The site in question, on a polymerase nucleotidyl transferase domain-containing protein from the PVC group of bacteria, mixes oily side chains with acidic and basic ones. A binder has to cover the former while finding partners for the latter, since burying an unpaired charge is costly.

The target sequence is: MLENLPAPLLPHADALRQCLEAFDRVMPVQAVYLFGSYARGDARPDSDVDLCIVSEGAERQLEAAARLRHVMWDIWPRPSFTLVPIAPGRLAEKKSCGDHFFKTVLEEGIRLASKN

The starting nanobody is: QVQLQESGGGLVQAGGSLRLSCTASGRTSGIIEMGWFRQAPGKEREFVATVDWSGGSTDYADSVKGRFTISRDNAKNTVYLQMNSLKPEDTAVYYCAALAFIRTGPGEEYDYWGQGTQVTVSS

In silico complex, binder last:
Amino acid sequence: MLENLPAPLLPHADALRQCLEAFDRVMPVQAVYLFGSYARGDARPDSDVDLCIVSEGAERQLEAAARLRHVMWDIWPRPSFTLVPIAPGRLAEKKSCGDHFFKTVLEEGIRLASKN
Amino acid sequence: QVQLQESGGGLVQAGGSLRLSCTASGRTSGIIEMGWFRQAPGKEREFVATVDWSGGSTDYADSVKGRFTISRDNAKNTVYLQMNSLKPEDTAVYYCAALAFIRTGPGEEYDYWGQGTQVTVSS
Repeated sequence: MLENLPAPLLPHADALRQCLEAFDRVMPVQAVYLFGSYARGDARPDSDVDLCIVSEGAERQLEAAARLRHVMWDIWPRPSFTLVPIAPGRLAEKKSCGDHFFKTVLEEGIRLASKN
Repeated sequence: QVQLQESGGGLVQAGGSLRLSCTASGRTSGIIEMGWFRQAPGKEREFVATVDWSGGSTDYADSVKGRFTISRDNAKNTVYLQMNSLKPEDTAVYYCAALAFIRTGPGEEYDYWGQGTQVTVSS
């Protein structure tokens, strides 16, 4: 399931796997990209683990973000996560319109998981 | 790091119209999506409408399609909800919400909420 996990995150692999499994129970997870400081290689010990969760269930991103946060409530200990859910079609639209944030996610991101 | 201020709520008769506004302030460059939710007495908060900030795509709850229109003004960091053909069932506190990634202040909290504005639709 988890692939390409950077070395600084290896101590958190179990917690990350548990969170991804919990996410998948409430919406289908098509892919997960690590972005931000852990993907760039300049993370600090207190840095968030920044995750873009690609899911058909994330058409309404605000609701999806709340749902994902809720299902990981009891998974502890773990680092702080920042969760950015997005549907695959919406992600393609963001790329087309030149959205800087998602362009950065895809350019610097490390794919940690994918469906199938 | 993002503050949301709603305005435009009030009392209106059934069949009437009302326009809500929500202005984002603070670190607004990271806004990904903005939208509206509502909560009626004794009910759970429910989705109303959302707009993708950069692409402009919108989505609506079935109960408001055709009556409500969400729009955005990126230059003013403002989202609007035009509510037409109001029904007593639309009575609720309406909350503005934003999904934002703020590179300088991350935490697990990346959704931001206004304090809400009351909309009351009388028969």

All structures and binding effects here are computed, not measured. Residues are numbered sequentially along each chain, without an antibody scheme. Every swap is made in the nanobody, on the best design so far, called the template.

## Positions 34 and 97

What happens with Met34→Val in CDR1 and Ala97→Trp in CDR3? Predicted binding is far weaker, and no reliable pose emerges. Met34 has no steady target contact, while Ala97 rests against the target's Leu62. Tryptophan may be too bulky there, but the two effects cannot be separated.

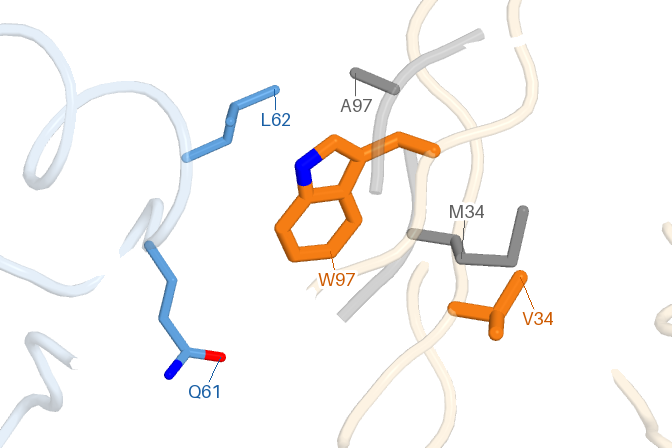
Ala97→Trp and Met34→Val near target Gln61 and Leu62, with old side chains gray, new ones orange and target residues blue. In every panel, a dashed line is a polar contact in that particular model; some don't hold up in repeat predictions, and the text doesn't count them.

## Position 52

How does Asp52→Val in CDR2 fare? It underperforms badly in silico, with no dependable pose. Aspartate forms salt bridges with the target's Arg90 and Lys94, and valine probably leaves those charges short of a partner.

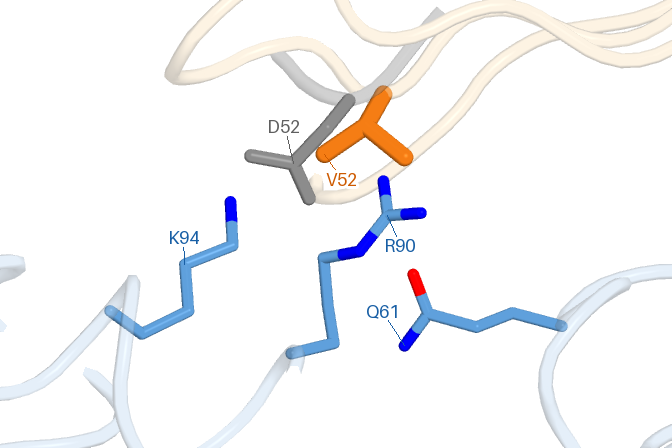
Asp52→Val with target Gln61, Arg90 and Lys94.

## Position 33

What does Glu33→Trp do in CDR1? The predicted loss is large, and the pose becomes uncertain. Glutamate accepts hydrogen bonds from the target backbone at Gln61 and Leu62, a job that an indole ring cannot take over.

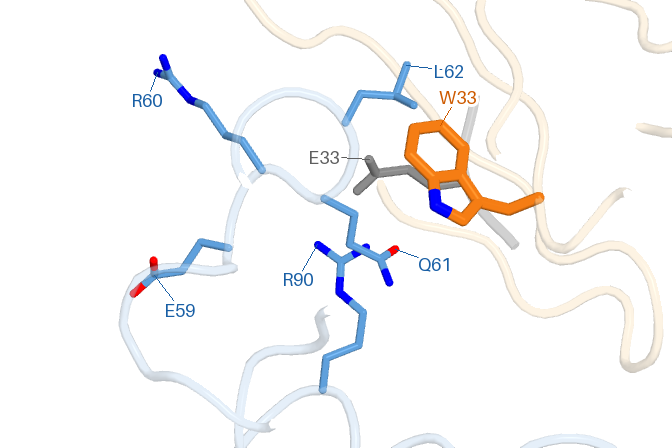
Glu33→Trp with target Gln61, Leu62 and Arg90.

## Positions 35 and 54

What about Gly35→Thr in CDR1 with Ser54→Thr in CDR2? The variant outperforms in silico and becomes the template. Thr35, like glycine, only grazes the target's Leu62, and Thr54 keeps serine's hydrogen bonds to target Lys94 and Asp99.

Elsewhere, the nanobody's Asp111 replaces Ala97 against target Leu62, and its Tyr110 loses packing on target Ala65 and Leu83. These shifts do not clearly explain the gain, and neither swap can be credited alone.

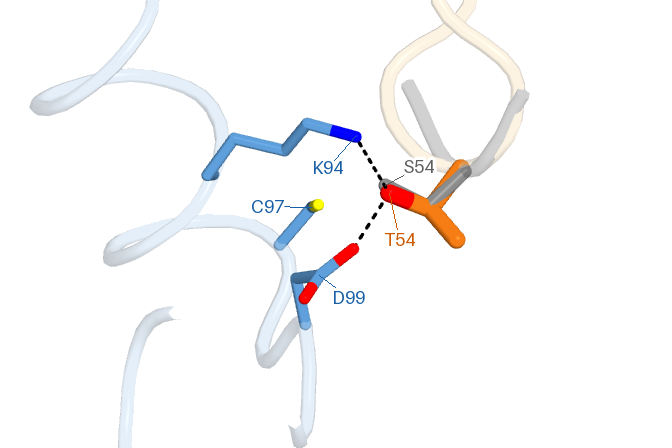
Ser54→Thr with target Lys94, Cys97 and Asp99.

## A shorter acid at 33

What follows from Glu33→Asp? The modelled interaction gets much weaker, with no credible pose. In this template, Glu33 adds a salt bridge with target Arg90 to its backbone hydrogen bonds. Aspartate keeps the charge but is one carbon shorter, suggesting that reach matters too.

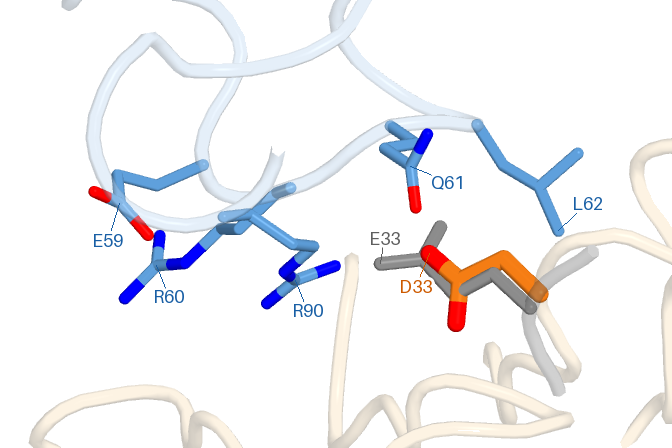
Glu33→Asp with target Gln61, Leu62 and Arg90.

## Position 101

How does the complex respond to Phe101→Asn in CDR3? Predicted binding weakens sharply, and the nanobody cannot be placed reliably. Its ring lies against the target's Phe35, Thr82 and Phe101, a largely nonpolar surface that a small amide probably covers poorly.

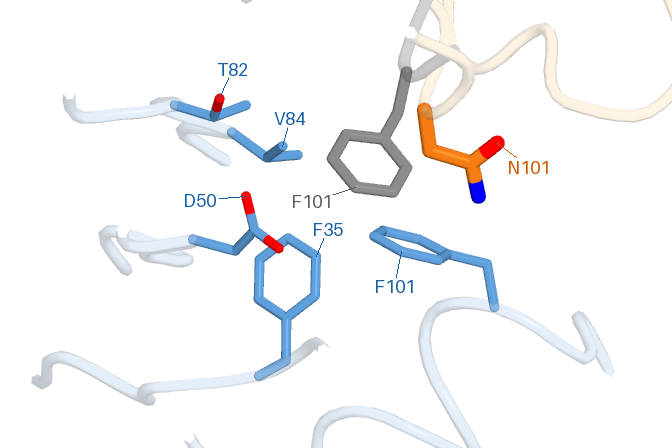
Nanobody Phe101→Asn with target Phe35, Thr82 and Phe101.

## Position 111

What is the effect of Asp111→Glu in CDR3? It brings a predicted loss. Both acids touch target Leu62 and pair with target Arg69, so the local contacts offer no explanation. The nanobody's Arg103 also approaches the like-charged target Arg40, though that need not be the cause.

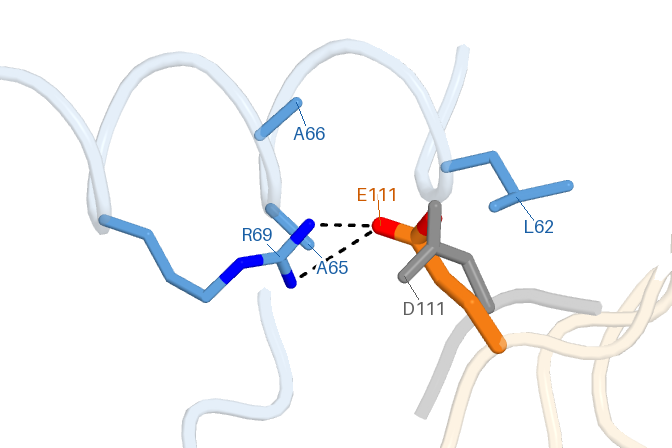
Asp111→Glu with target Leu62 and Arg69.

## Positions 98 and 105

How do Ala98→Pro and Gly105→Arg fare together in CDR3? The variant underperforms heavily in silico and has no trustworthy pose. Ala98 only brushes target Leu62, and Gly105 makes no steady contact. Adding proline or removing glycine restricts a backbone, so either could distort the loop.

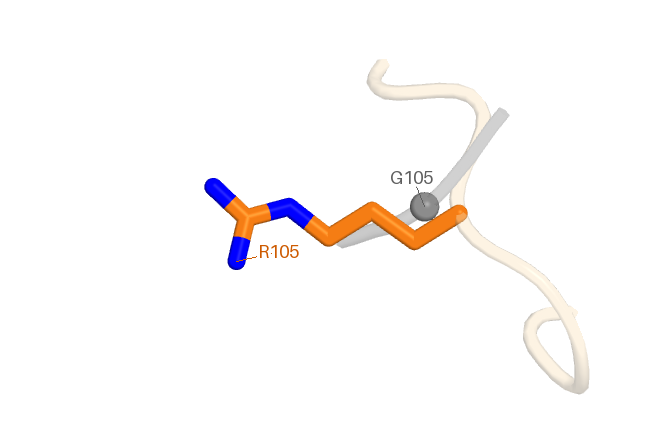
Gly105→Arg laid onto the template's pose, with no target residue near enough to draw.

## A neutral residue at 111

What does Asp111→Val do? The modelled interaction gets weaker. Valine still meets target Leu62 but gives up the salt bridge to target Arg69. That may contribute, although glutamate keeps the bridge and also falls short.

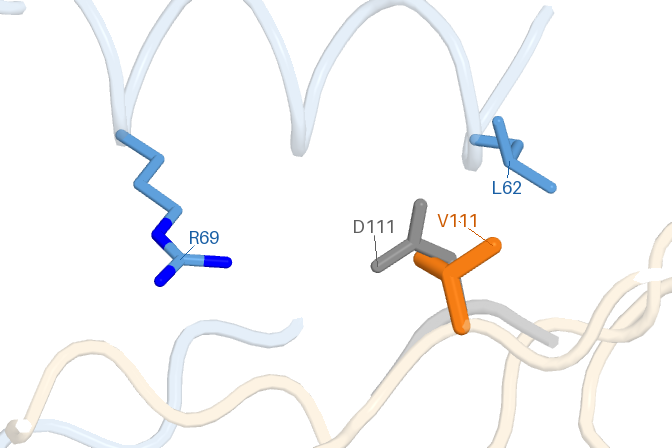
Asp111→Val with target Leu62 and Arg69.

## Position 99

What comes of Leu99→Asn in CDR3? A large predicted loss, with no well-defined pose. Leucine sits against the target's Gln61 and Leu62. Asparagine is similar in size but polar, so the spot seems to need a hydrophobic side chain.

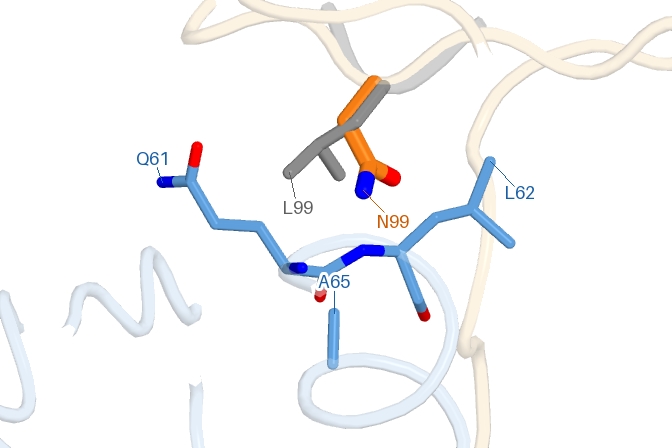
Leu99→Asn laid onto the template's pose, with target Gln61, Leu62 and Ala65.

## Positions 54 and 57

What happens with Thr54→Arg and Ser57→Glu in CDR2? Predicted binding is much weaker, and the pose is unresolved. Thr54 hydrogen-bonds to target Lys94 and Asp99, and Ser57 to target Glu93. The swaps could put arginine beside lysine and acid beside acid, and either might do the damage.

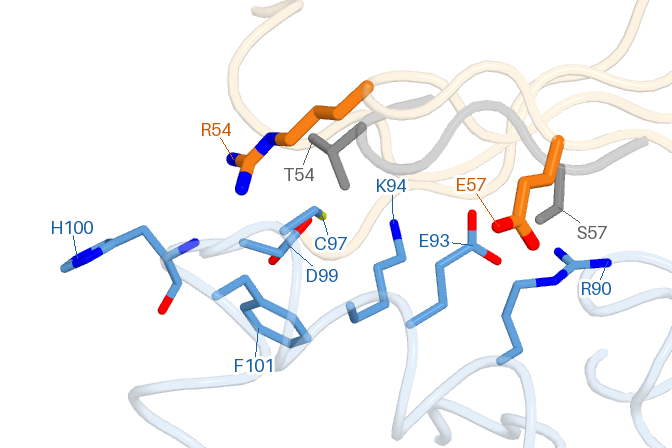
Thr54→Arg and Ser57→Glu laid onto the template's pose, with target Glu93, Lys94 and Asp99.

## A ring at 99

How does Leu99→Phe fare? The modelled interaction gets stronger, making this the new template. Phenylalanine keeps the contacts with target Gln61 and Leu62 and extends to Ala65, Val84 and Pro85, plausibly burying more nonpolar surface. The nanobody's Arg103 again nears target Arg40, so that approach does not rule out a gain.

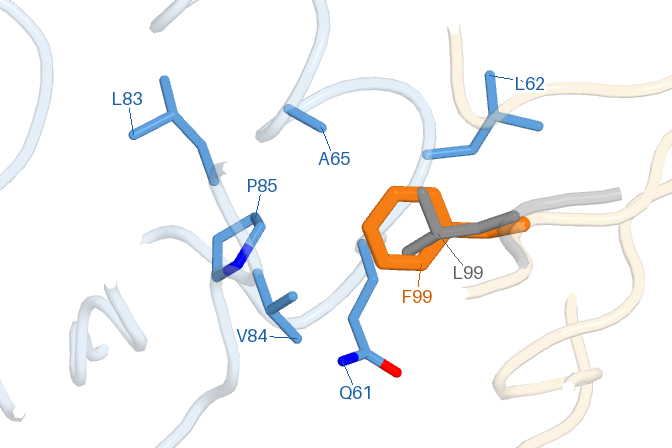
Leu99→Phe with target Gln61, Leu62, Ala65, Val84 and Pro85.

## Position 32

What does Ile32→Thr do in CDR1? It underperforms in silico. Threonine retains the backbone hydrogen bond to target Lys94 and the contact with target Phe102, but trades packing on target Phe101 for a hydrogen bond to target Gln61. The hydrophobic contact appears to be worth more.

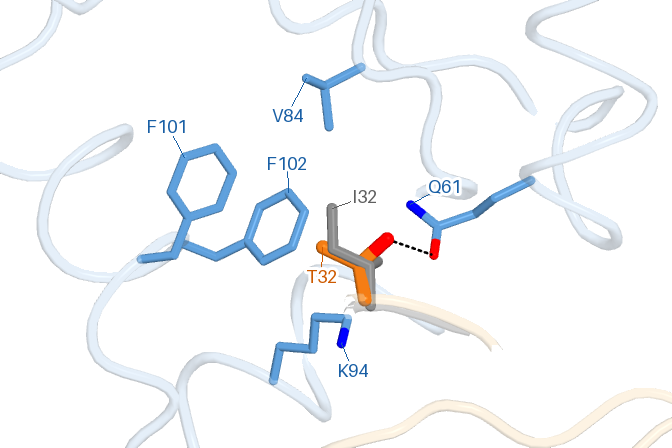
Ile32→Thr with target Gln61, Lys94, Phe101 and Phe102.

## Position 55

And Gly55→Ala in CDR2? It gives a predicted gain and is carried forward in the template. Both residues only skim the target's Glu93 and Cys97, but the nanobody's Asp52 is no longer close to that glutamate. The methyl group may steady the loop and ease this repulsion.

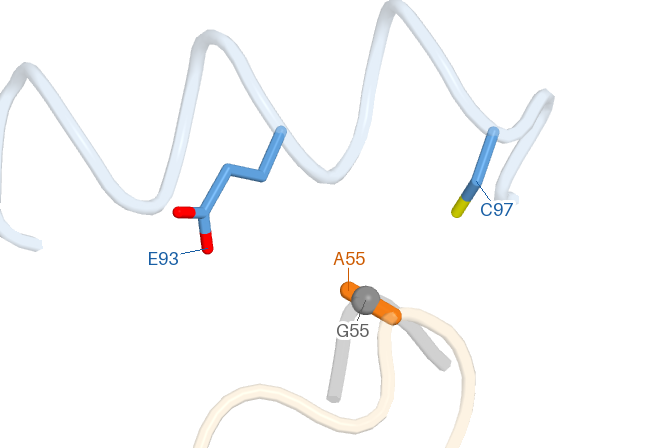
Gly55→Ala with target Glu93 and Cys97.

## Positions 99 and 110

What results from Phe99→Trp with Tyr110→Asp in CDR3? The modelled interaction gets far weaker. Tryptophan touches the same target residues as phenylalanine. Tyr110, however, lies against target Ala65 and Thr82 and hydrogen-bonds to the backbone of target Leu83, whereas aspartate hardly reaches the surface.

The nanobody's Ile32 also loses its backbone hydrogen bond to target Lys94. Removing tyrosine is the more visible change, but tryptophan's bulk may share the blame.

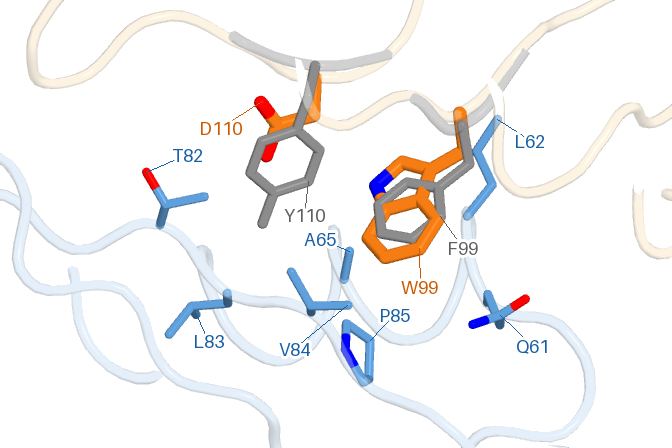
Phe99→Trp and Tyr110→Asp with target Leu62, Ala65, Thr82, Leu83 and Val84.

## Position 98

How does Ala98→Leu in CDR3 turn out? Predicted binding is weaker. Both residues make only glancing contact with target Leu62, so the interface does not explain it. The larger side chain may crowd the nanobody's own loop.

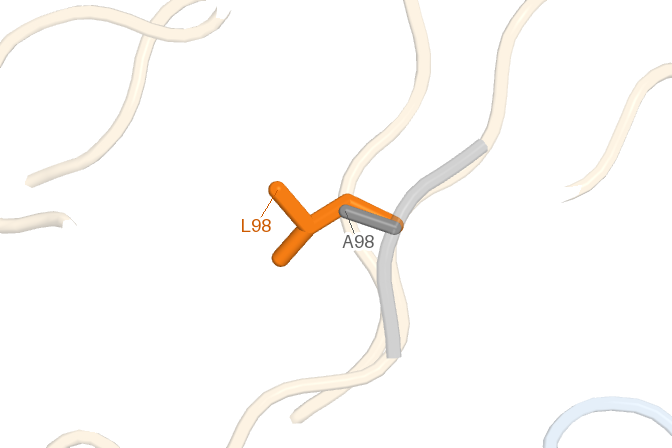
Ala98→Leu, with no target residue close enough to show.

## Leucine at 99

What does Phe99→Leu do in this template? It causes a predicted loss. Leucine holds on to target Gln61 and Leu62 but no longer reaches Ala65, Val84 or Pro85, supporting the idea that the ring's wider footprint matters.

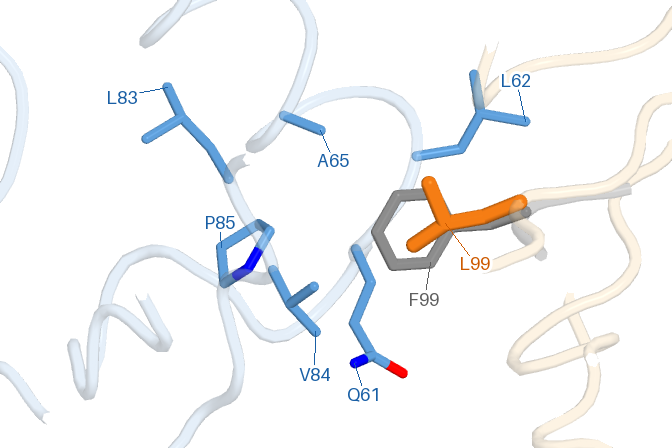
Phe99→Leu with target Gln61, Leu62, Ala65, Val84 and Pro85.

## What this target wants

The best design overall carries Gly35→Thr, Ser54→Thr, Gly55→Ala and Leu99→Phe. It far outperforms the starting nanobody in silico, and its interface is modelled with confidence.

Its sequence is: QVQLQESGGGLVQAGGSLRLSCTASGRTSGIIEMTWFRQAPGKEREFVATVDWTAGSTDYADSVKGRFTISRDNAKNTVYLQMNSLKPEDTAVYYCAAFAFIRTGPGEEYDYWGQGTQVTVSS

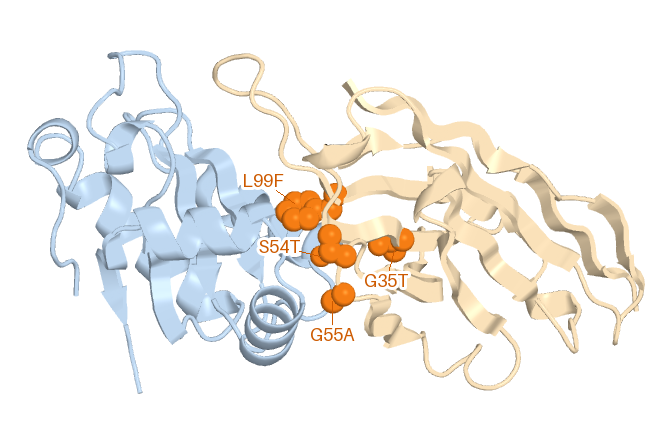
The final complex, with the target pale blue, the nanobody pale orange and side chains that differ from the start as orange spheres.

The predictions favor hydrophobic cover in three places: nanobody Phe99 across target Leu62, Ala65, Val84 and Pro85; nanobody Phe101 against target Phe35 and Phe101; and nanobody Ile32 on target Phe101 and Phe102. Tyr110 is probably worth keeping too, though it is never swapped alone.

They also favor acids that fit their positions. The nanobody's Glu33 reaches the target backbone at Gln61 and Leu62, its Asp52 pairs with target Arg90 and Lys94, and its Asp111 meets target Arg69. In CDR2, small neutral residues at 54, 55 and 57 appear to suit the mixed charges of target Glu93, Lys94 and Asp99.

The computed results argue against polar replacements at nanobody positions 32, 99 and 101, removing those acids, changing acid length at 33 or 111, and leucine at 98. Bulk at 97, proline at 98 and long charged side chains at 54, 57 or 105 also call for caution, although the evidence there comes only from paired swaps.